Tuning an antibody Fv against a Peribacillus thioredoxin family protein

The target, a thioredoxin family protein from Peribacillus (possibly just one domain of it): MSIHSFSLEQLQQNILDNEIYGIYIYTPICGTCQVASKMLTVVESMLHELKVERIDLNFLPDLANHYKIESVPCFLLFENGTLKERIYAFQSVPDLYTKLNR

The starting antibody Fv, with its heavy chain (HC) and light chain (LC) variable domains: VH: EVQLVESGGGLVQPGGSLRLSCAASGFTFSDPYTHWVRQAPGKGLEWVASIDEDGGGTYYADSVKGRFTISADTSKNTAYLQMNSLRAEDTAVYYCARNDDDYNDDAGNYFAYWGQGTLVTVSS VL: DIQMTQSPSSLSASVGDRVTITCRASQSIGNMLAWYQQKPGKAPKLLIYSATNAASGVPSRFSGSRSGTDFTLTISSLQPEDFATYYCQQLLITPTTFGQGTKVEIK

Predicted structure:
């Protein structure tokens, strides 16, 4: 566990404070989350203006109800405060890059 | 053919210890998660512990924290459950389970493979 | 912790009957629900994953559905080999939790 966990209010403020903002949602007992996280890390290195917050859903379960999270891993992409992409299928780095390149 | 075989169950007195083994065969590559699930006689299924074999993370149900330790030896393709300070309520059939090994499919999050179980009886 | 409440606890049915088993989550779990079949003296067998997807080798008479936090396993035409206990499991929030089970018996 990191020293700090985000509240839903802090995430909502970050969504508003950034032109492009991403939230990566995972849980610790999730067979596919490690692979998805590695793919996302590669895409982050190519999209320098994208800020991403990684959230362990167990420490912020209200996120699931608020954003209607259907499964993990899940990536939410916000542009100018508005949800633009909701990704559950992390198929490849090129596919993810195409979806997140704004 | 994927197979999981549990061993190490038996009769033990309260306060005693047992070590369960889950030997896996037929996998073509590493499965990142192995789980222990128990079932008391005539009762339902209860998750006990999980291990992330790649990242080394271990996770426990509150009922067993501090008493049970899950571990793995990837060179032997075997997971273990060390059970200490056993209580009567730990009496159960203990199953090991593993996820499907397809990392890019939702099926990879679910307990796809199960062993046949090993009985642990804690009785004075 | 998320509680999974199954109903009914048991049912009696005849070969050929349509059987429906429900499982309700105490809070949102999305689609991260599995159904298992367990016969006496045997390990559980995965039937349905992600609420609606049949696992490999599962007969087409088994199907899963979801409405909000209510999940349903349906056996469209019960066969003699389907008499067993069925469990749901949520896998979104740790600890992963199972319903208490539904025993399906021959009438």
């Amino acid at each position: 566990m990191s020293i700090h966990s985000f509240s839903l209010e802090q995430l909502q403020q970050n969504i508003l404070d950034n032109e492009i903002y991403g939230i990566y949602i995972y849980t610790p007992i999730c067979g596919t989350c490690q692979v998805a996280s590695k793919m996302l890390t590669v895409v982050e290195s190519m999209l320098h203006e994208l800020k991403v917050e990684r959230i362990d859903l167990n420490f912020l379960p209200d996120l699931a109800n608020h954003y209607k999270i259907e499964s993990v891993p899940c990536f939410l992409l916000f542009e100018n405060g508005t949800l633009k992409e909701r990704i559950y299928a992390f198929q490849s780095v090129p596919d993810l890059y195409t979806k997140l390149n704004r | 053919e994927v197979q999981l075989v549990e061993s190490g169950g038996g009769l033990v007195q309260p306060g005693g210890s047992l070590r369960l083994s889950c030997a896996a065969s037929g996998f073509t590559f590493s499965d990142p998660y192995t789980h222990w699930v128990r079932q008391a006689p005539g009762k339902g299924l209860e998750w006990v512990a999980s291990i992330d074999e790649d990242g080394g993370g271990t996770y426990y149900a509150d009922s067993v924290k501090g008493r049970f330790t899950i571990s793995a030896d990837t060179s032997k393709n075997t997971a273990y459950l060390q059970m200490n300070s056993l209580r009567a309520e730990d009496t159960a059939v203990y199953y090991c389970a593993r996820n499907d090994d397809d990392y890019n499919d939702d099926a990879g999050n679910y307990f796809a493979y199960w062993g046949q179980g090993t009985l642990v009886t804690v009785s004075s | 912790d998320i509680q999974m409440t199954q109903s009914p606890s048991s049912l009696s049915a005849s070969v050929g009957d349509r059987v429906t088993i429900t499982c309700r989550a105490s809070q949102s779990i999305g689609n991260m629900l599995a159904w298992y079949q367990q016969k006496p003296g045997k390990a559980p067998k995965l039937l349905i994953y992600s609420a609606t997807n049949a696992a490999s080798g599962v007969p087409s008479r088994f199907s899963g559905s979801r409405s909000g936090t209510d999940f349903t396993l349906t056996i469209s035409s019960l066969q003699p080999e389907d008499f067993a206990t069925y469990y749901c499991q949520q896998l979104l929030i740790t600890p992963t939790t199972f319903g208490q089970g539904t025993k399906v018996e021959i009438k």

The site spanned several loops and helices of the target. The heavy chain covered the loop at P28, I29 and C30 and the helix that follows, including G31, T32, Q34 and V35. The light chain met a helical patch around L57 and N58 and a loop carrying E70, S71 and V72.

Antibody residues are marked HC or LC and numbered sequentially along each chain, while residues without a prefix belong to the target. All structures and binding changes here came from a computer model's assessment of each interface, and none was measured. Each design was made from, and compared with, the best one so far, called the parent.

Design 1. LC L92T gave a large predicted loss. In the parent, this CDR-L3 leucine lay against L57 and V72, linking two hydrophobic side chains from different stretches of the target. With threonine, the model could not place the antibody reliably, so there were no new contacts to read. A shorter, more polar side chain probably could not fill the same space, and leucine stayed.

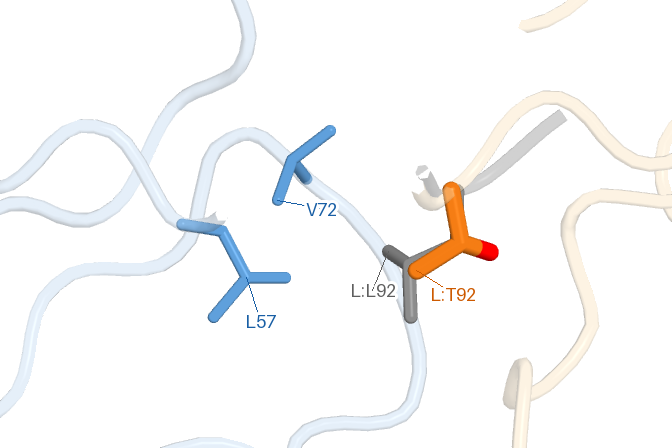
LC L92T beside target L57 and V72, with the old side chain in gray, the new one in orange and target residues in blue. Throughout, dashed lines are the polar contacts of just the one model drawn; the description keeps to bonds found in a majority of the models.

Design 2. HC Y103F was predicted to be harmless, though it offered no advantage. The CDR-H3 tyrosine rested on V35, and phenylalanine did the same. The ring apparently supplied that contact without help from the hydroxyl. The parent was kept.

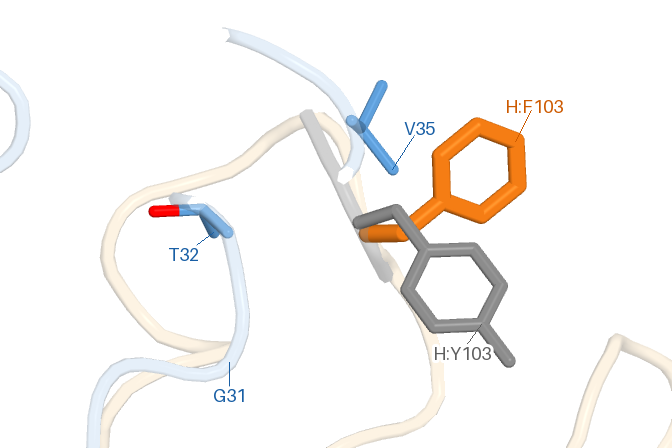
HC Y103F with target G31, T32 and V35.

Design 3. With HC S50L, predicted affinity hardly moved. Both serine and leucine at this CDR-H2 position touched I29, but with leucine present, HC W47 and HC Y59 lost their own contacts with it. Nearby, HC Y33 gained a hydrogen bond to the C30 backbone and HC Y103 reached T32. The larger side chain seems to have taken over from its neighbors around I29 for no net benefit, and it was not adopted.

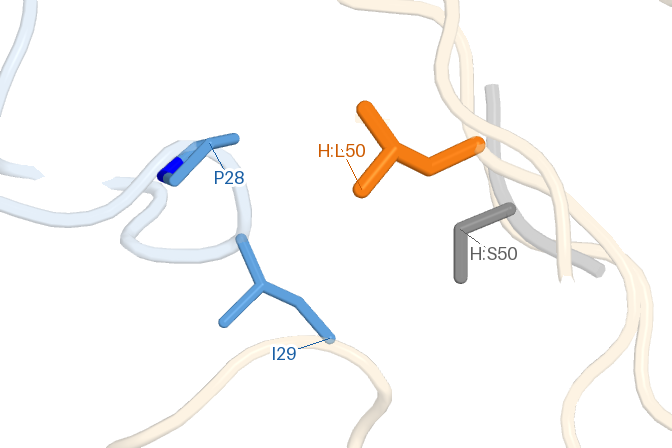
HC S50L next to target P28 and I29.

Design 4. LC I93L produced a predicted gain. Isoleucine at this CDR-L3 position had touched L57, whereas leucine lay against both L57 and N58. The two are isomers, but leucine branches one carbon farther from the backbone, which may have suited this helical surface better. Across the interface, HC Y33 gained a hydrogen bond to Q34, while HC Y103 left V35 and HC N109 lost its bond to the V72 backbone. This design became the parent.

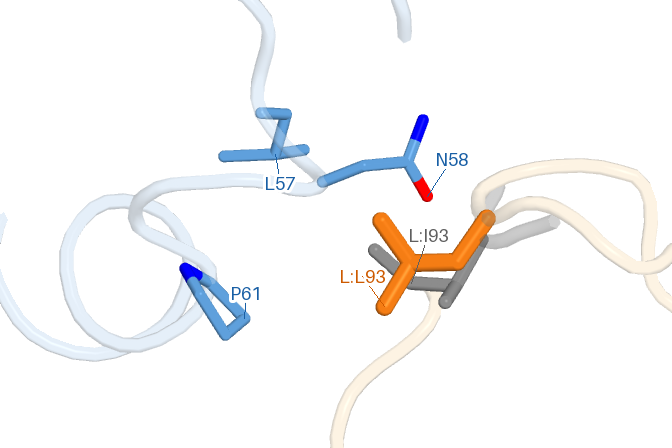
LC I93L with target L57, N58 and P61.

Design 5. Predicted affinity decreased sharply with LC M32A. The CDR-L1 methionine had stretched across S71 and V72, while alanine only grazed E70. LC L92 picked up a contact with S71, and HC Y33 no longer rested against Q34. Cutting the side chain back to a methyl group likely left a gap over the target loop that its neighbors could not make up for. Methionine was retained.

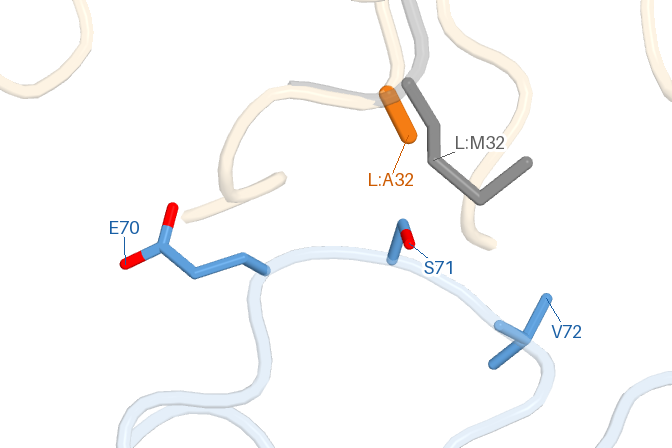
LC M32A near target E70, S71 and V72.

Design 6. HC A112L was predicted to be neutral. Neither alanine nor leucine at this CDR-H3 position kept up any contact with the target, so the extra hydrophobic surface had no partner there. The contacts of HC Y103 with V35 and HC N109 with the V72 backbone returned, without an overall benefit. The parent stood.

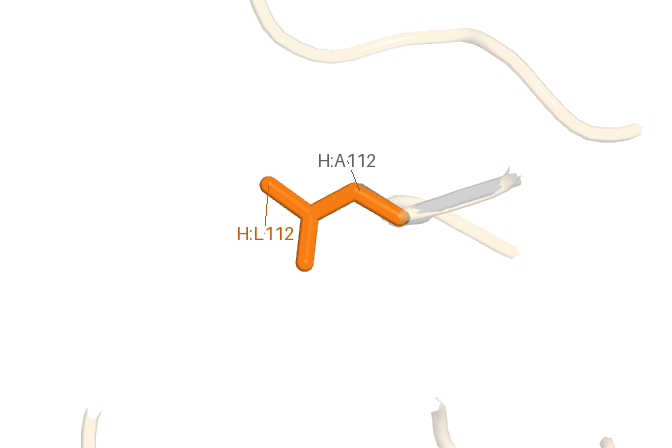
HC A112L, with no target residue close enough to be drawn.

Design 7. The change LC G30A was predicted to be harmful. Glycine in CDR-L1 had only skimmed I69 and E70, and alanine made firmer contact with E70, so the contacts alone did not explain the loss. Glycine can adopt backbone angles that are costly for other residues, and the loop may have relied on that freedom. The change was dropped.

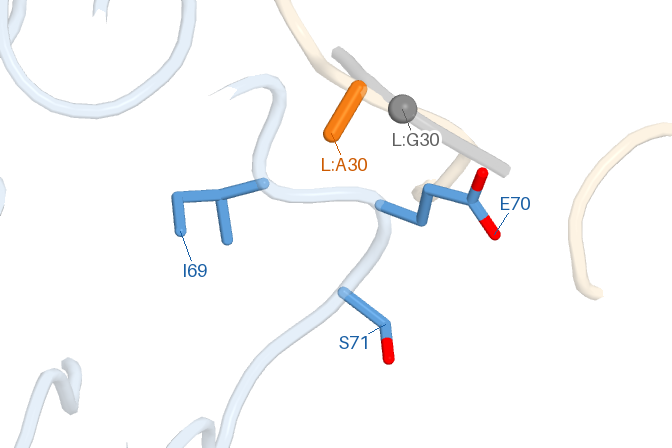
LC G30A alongside target I69, E70 and S71.

Design 8. LC M32F brought a large predicted loss. Where methionine had covered S71 and V72, phenylalanine left the model without a dependable arrangement of the complex. Together with the alanine result, this suggested that the position needed a particular shape as well as hydrophobicity. A slender, flexible methionine can follow a surface that a methyl group cannot reach and a rigid ring may crowd. The parent again kept its methionine.

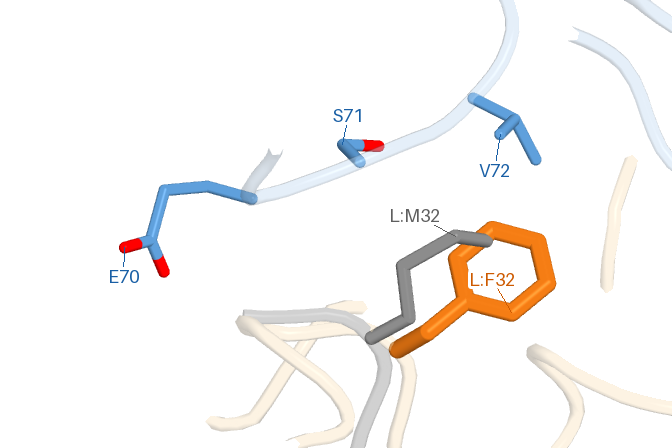
LC M32F with target E70, S71 and V72.

Design 9. Combining LC G30A, N31G, L93F and T94H made predicted affinity decrease steeply. LC A30 pressed against E70, and LC F93 added P61 to the L57 and N58 contacts that leucine had made. LC G31 and LC H94 preserved their predecessors' backbone hydrogen bonds to E70 and N58. HC Y33 lost its bond to Q34, while HC Y103 regained V35 and HC N109 regained the V72 backbone. Little in these contacts accounted for so large a drop. LC G30A, unfavorable alone, may have contributed, but the effects could not be separated, and none of the changes was kept.

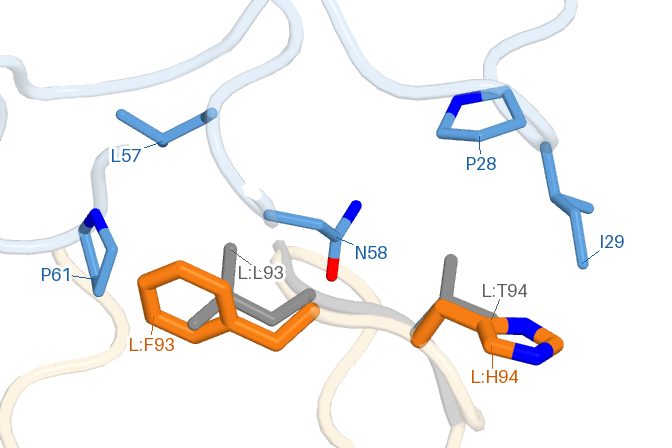
LC L93F and T94H with target P28, I29, L57, N58 and P61.

Design 10. HC Y33F was predicted to be helpful. The CDR-H1 tyrosine had hydrogen bonded to the P28 backbone and to Q34, while lying against I29, C30, G31 and Q34. Phenylalanine gave up the bonds and the Q34 contact but stayed on I29, C30 and G31. The contacts did not show why this helped. A hydroxyl must shed water to enter an interface, and perhaps its bonds here did not repay that cost. The phenylalanine was carried forward.

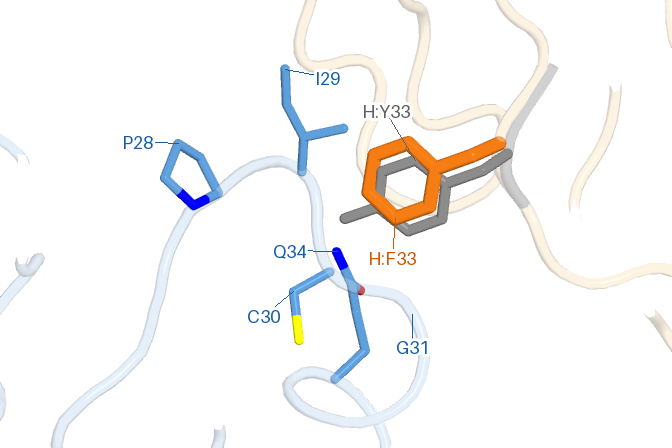
HC Y33F against target P28, I29, C30, G31 and Q34.

Design 11. Predicted affinity increased with HC N109D. The CDR-H3 asparagine had rested on T32 and hydrogen bonded to its side chain and to the backbones of G31 and T32. Aspartate kept all of this and also touched C30, while HC Y103 settled against T32. These target residues sit at the start of a helix, where free backbone NH groups often welcome a negative charge, so a carboxylate was plausibly a better partner than a neutral amide. This became the new parent.

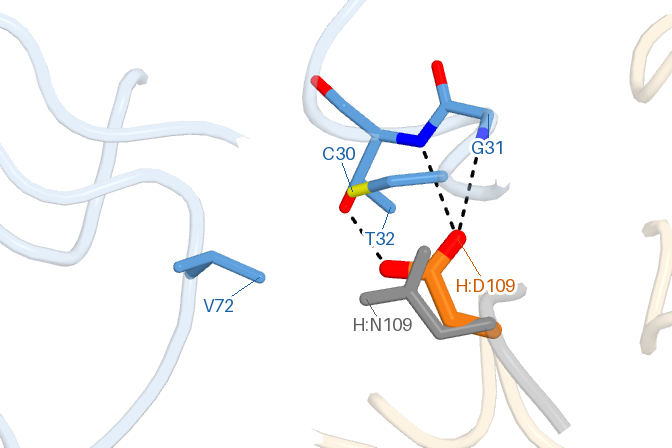
HC N109D with target C30, G31, T32 and V72.

Design 12. HC F33N together with LC S28N, L92D and L93F gave a large predicted loss. In the parent, HC F33 had covered I29, C30 and G31, and LC S28 had touched N65. LC L92 had met L57, S71 and V72, with LC L93 on L57 and N58. The variant yielded no trustworthy binding geometry. Putting a charge at LC position 92 was a reasonable suspect, given the threonine result, but so was removing the ring at HC position 33. The whole set was discarded.

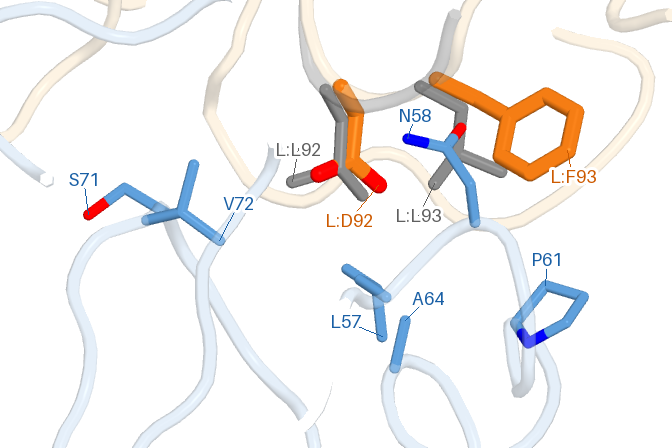
LC L92D and L93F laid onto the earlier design's pose, with target L57, N58, P61, A64, S71 and V72.

Design 13. The combination of HC F33Y, D52Y and G108E with LC N31D was predicted to be very harmful. HC Y33 hydrogen bonded to Q34 and the backbones of P28 and C30, while HC Y52 replaced aspartate's hydrogen bond to Q34 with simple contact. HC E108 leaned on T32, which glycine had only brushed. LC D31 kept the backbone bond to E70 but put a negative charge beside that glutamate. The contacts of HC D109 with C30, LC S28 with N65 and LC M32 with V72 also disappeared. Charge repulsion and the reversal of an earlier helpful change may both have mattered, though neither was isolated here. The parent remained.

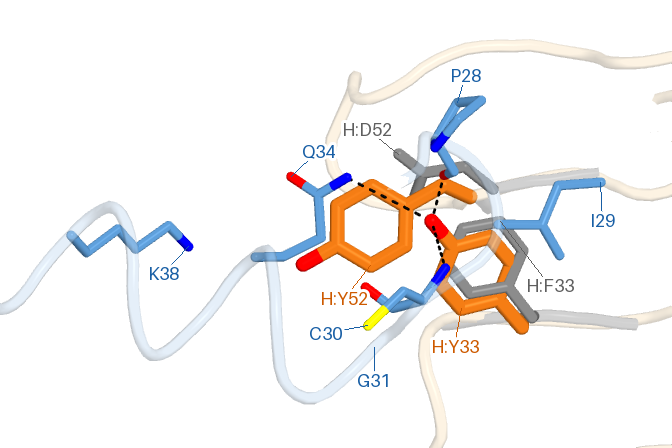
HC F33Y and D52Y with target P28, I29, C30, G31, Q34 and K38.

Design 14. HC D54E and D106E, combined with LC S28Y and N31R, gave a predicted gain. Neither heavy chain aspartate had held a lasting target contact, but the longer HC E54 reached K38 to form a salt bridge, while HC E106 just brushed T32. In CDR-L1, LC S28 had touched only N65. Tyrosine spread over A64, N65, K68 and I69, hydrogen bonding to E70 and the backbones of K68 and I69. LC R31 kept the backbone bond to E70, lay along E70 and S71, and hydrogen bonded to S71. HC F33 lost G31, and LC L92 lost V72. Longer side chains appeared to engage more of the site's edges, though the credit belonged to the group. All four changes entered the parent.

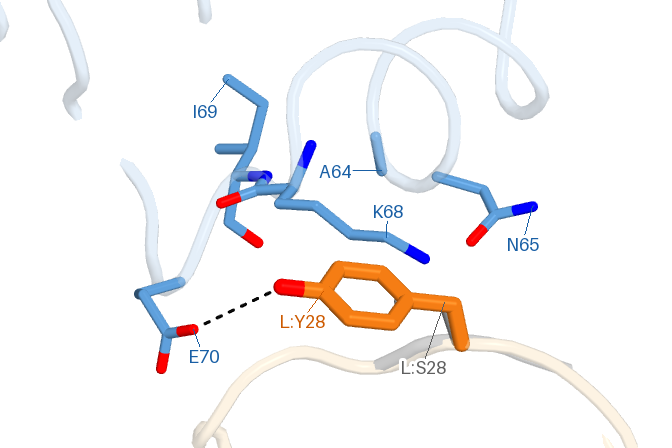
LC S28Y with target A64, N65, K68, I69 and E70.

Design 15. LC Y28K caused a large decrease in predicted affinity. Tyrosine's broad contact with A64, N65, K68 and I69 vanished, along with its hydrogen bonds, and lysine made only glancing contact with N65. A flexible chain probably could not replace a flat ring with a well-placed hydroxyl, and its charge may have been unwelcome near K68. This supported an important role for the tyrosine, which stayed.

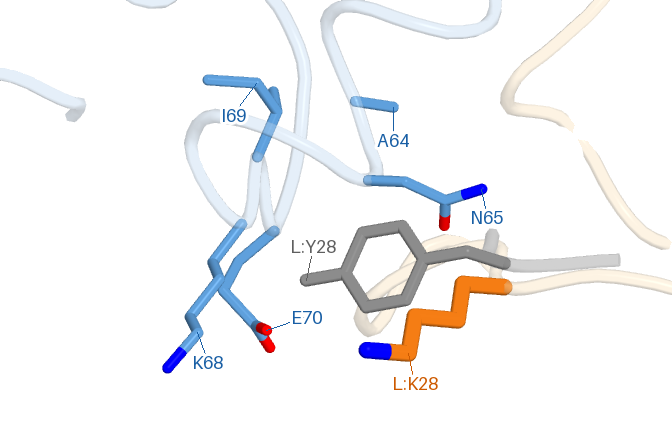
LC Y28K beside target A64, N65, K68, I69 and E70.

Design 16. LC I29T left predicted affinity essentially unchanged. Both isoleucine and threonine at this CDR-L1 position had only marginal contact with E70, so the added polarity apparently mattered little to the interface. The isoleucine was left in place.

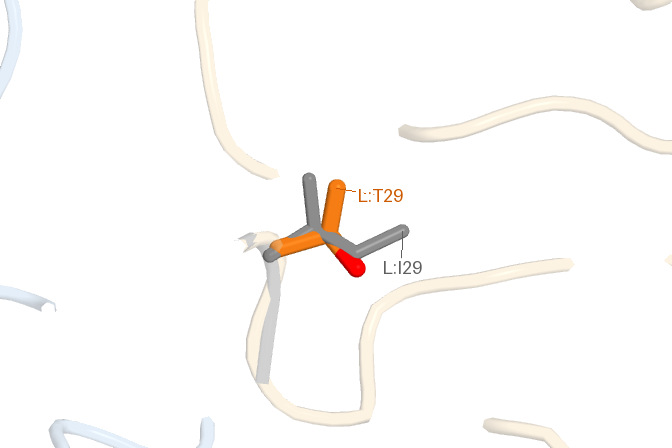
LC I29T, with no target residue near enough to be shown.

The best design overall was design 14, with a confidently modeled interface and a large predicted gain over the start. It carried HC Y33F, D54E, D106E and N109D, plus LC S28Y, N31R and I93L.

Its sequence: VH: EVQLVESGGGLVQPGGSLRLSCAASGFTFSDPFTHWVRQAPGKGLEWVASIDEEGGGTYYADSVKGRFTISADTSKNTAYLQMNSLRAEDTAVYYCARNDDDYNDEAGDYFAYWGQGTLVTVSS VL: DIQMTQSPSSLSASVGDRVTITCRASQYIGRMLAWYQQKPGKAPKLLIYSATNAASGVPSRFSGSRSGTDFTLTISSLQPEDFATYYCQQLLLTPTTFGQGTKVEIK

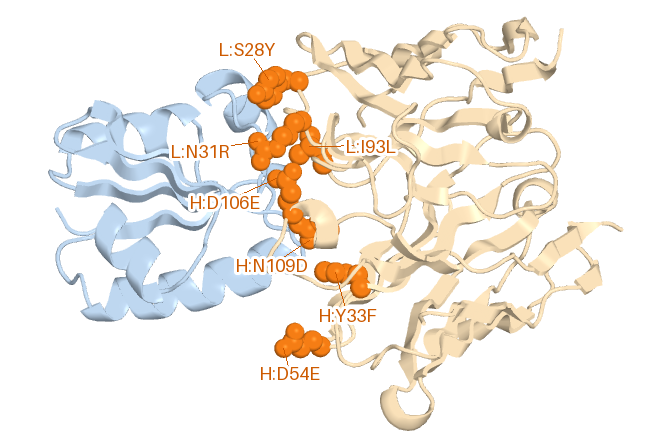
The whole final complex, with the target in pale blue, the antibody in pale orange and side chains that differ from the start as orange spheres.

On the heavy chain side, the predictions favored phenylalanine at HC position 33 over I29 and C30, with HC W47, S50 and Y59 also surrounding I29. They preferred aspartate at HC position 109, facing the start of the helix at G31 and T32. HC D52 bonded to Q34 and HC E54 paired with K38, although neither was tested alone.

On the light chain side, they favored leucines at positions 92 and 93 against L57, a flexible methionine at 32 over S71 and V72, glycine at 30, and tyrosine at 28 across the stretch from A64 to E70. In the final model, LC R66 formed a salt bridge with E70, LC R31 bonded to the E70 backbone and S71, and the LC T94 backbone bonded to N58.

The predictions argued against a small polar residue at LC position 92, alanine or phenylalanine at 32, alanine at 30 and lysine at 28. A negative charge beside E70 looked unwise too, on less direct evidence. Extra bulk at HC positions 50 and 112 brought no predicted benefit, and added contacts or hydrogen bonds were not by themselves a reliable sign of a predicted gain.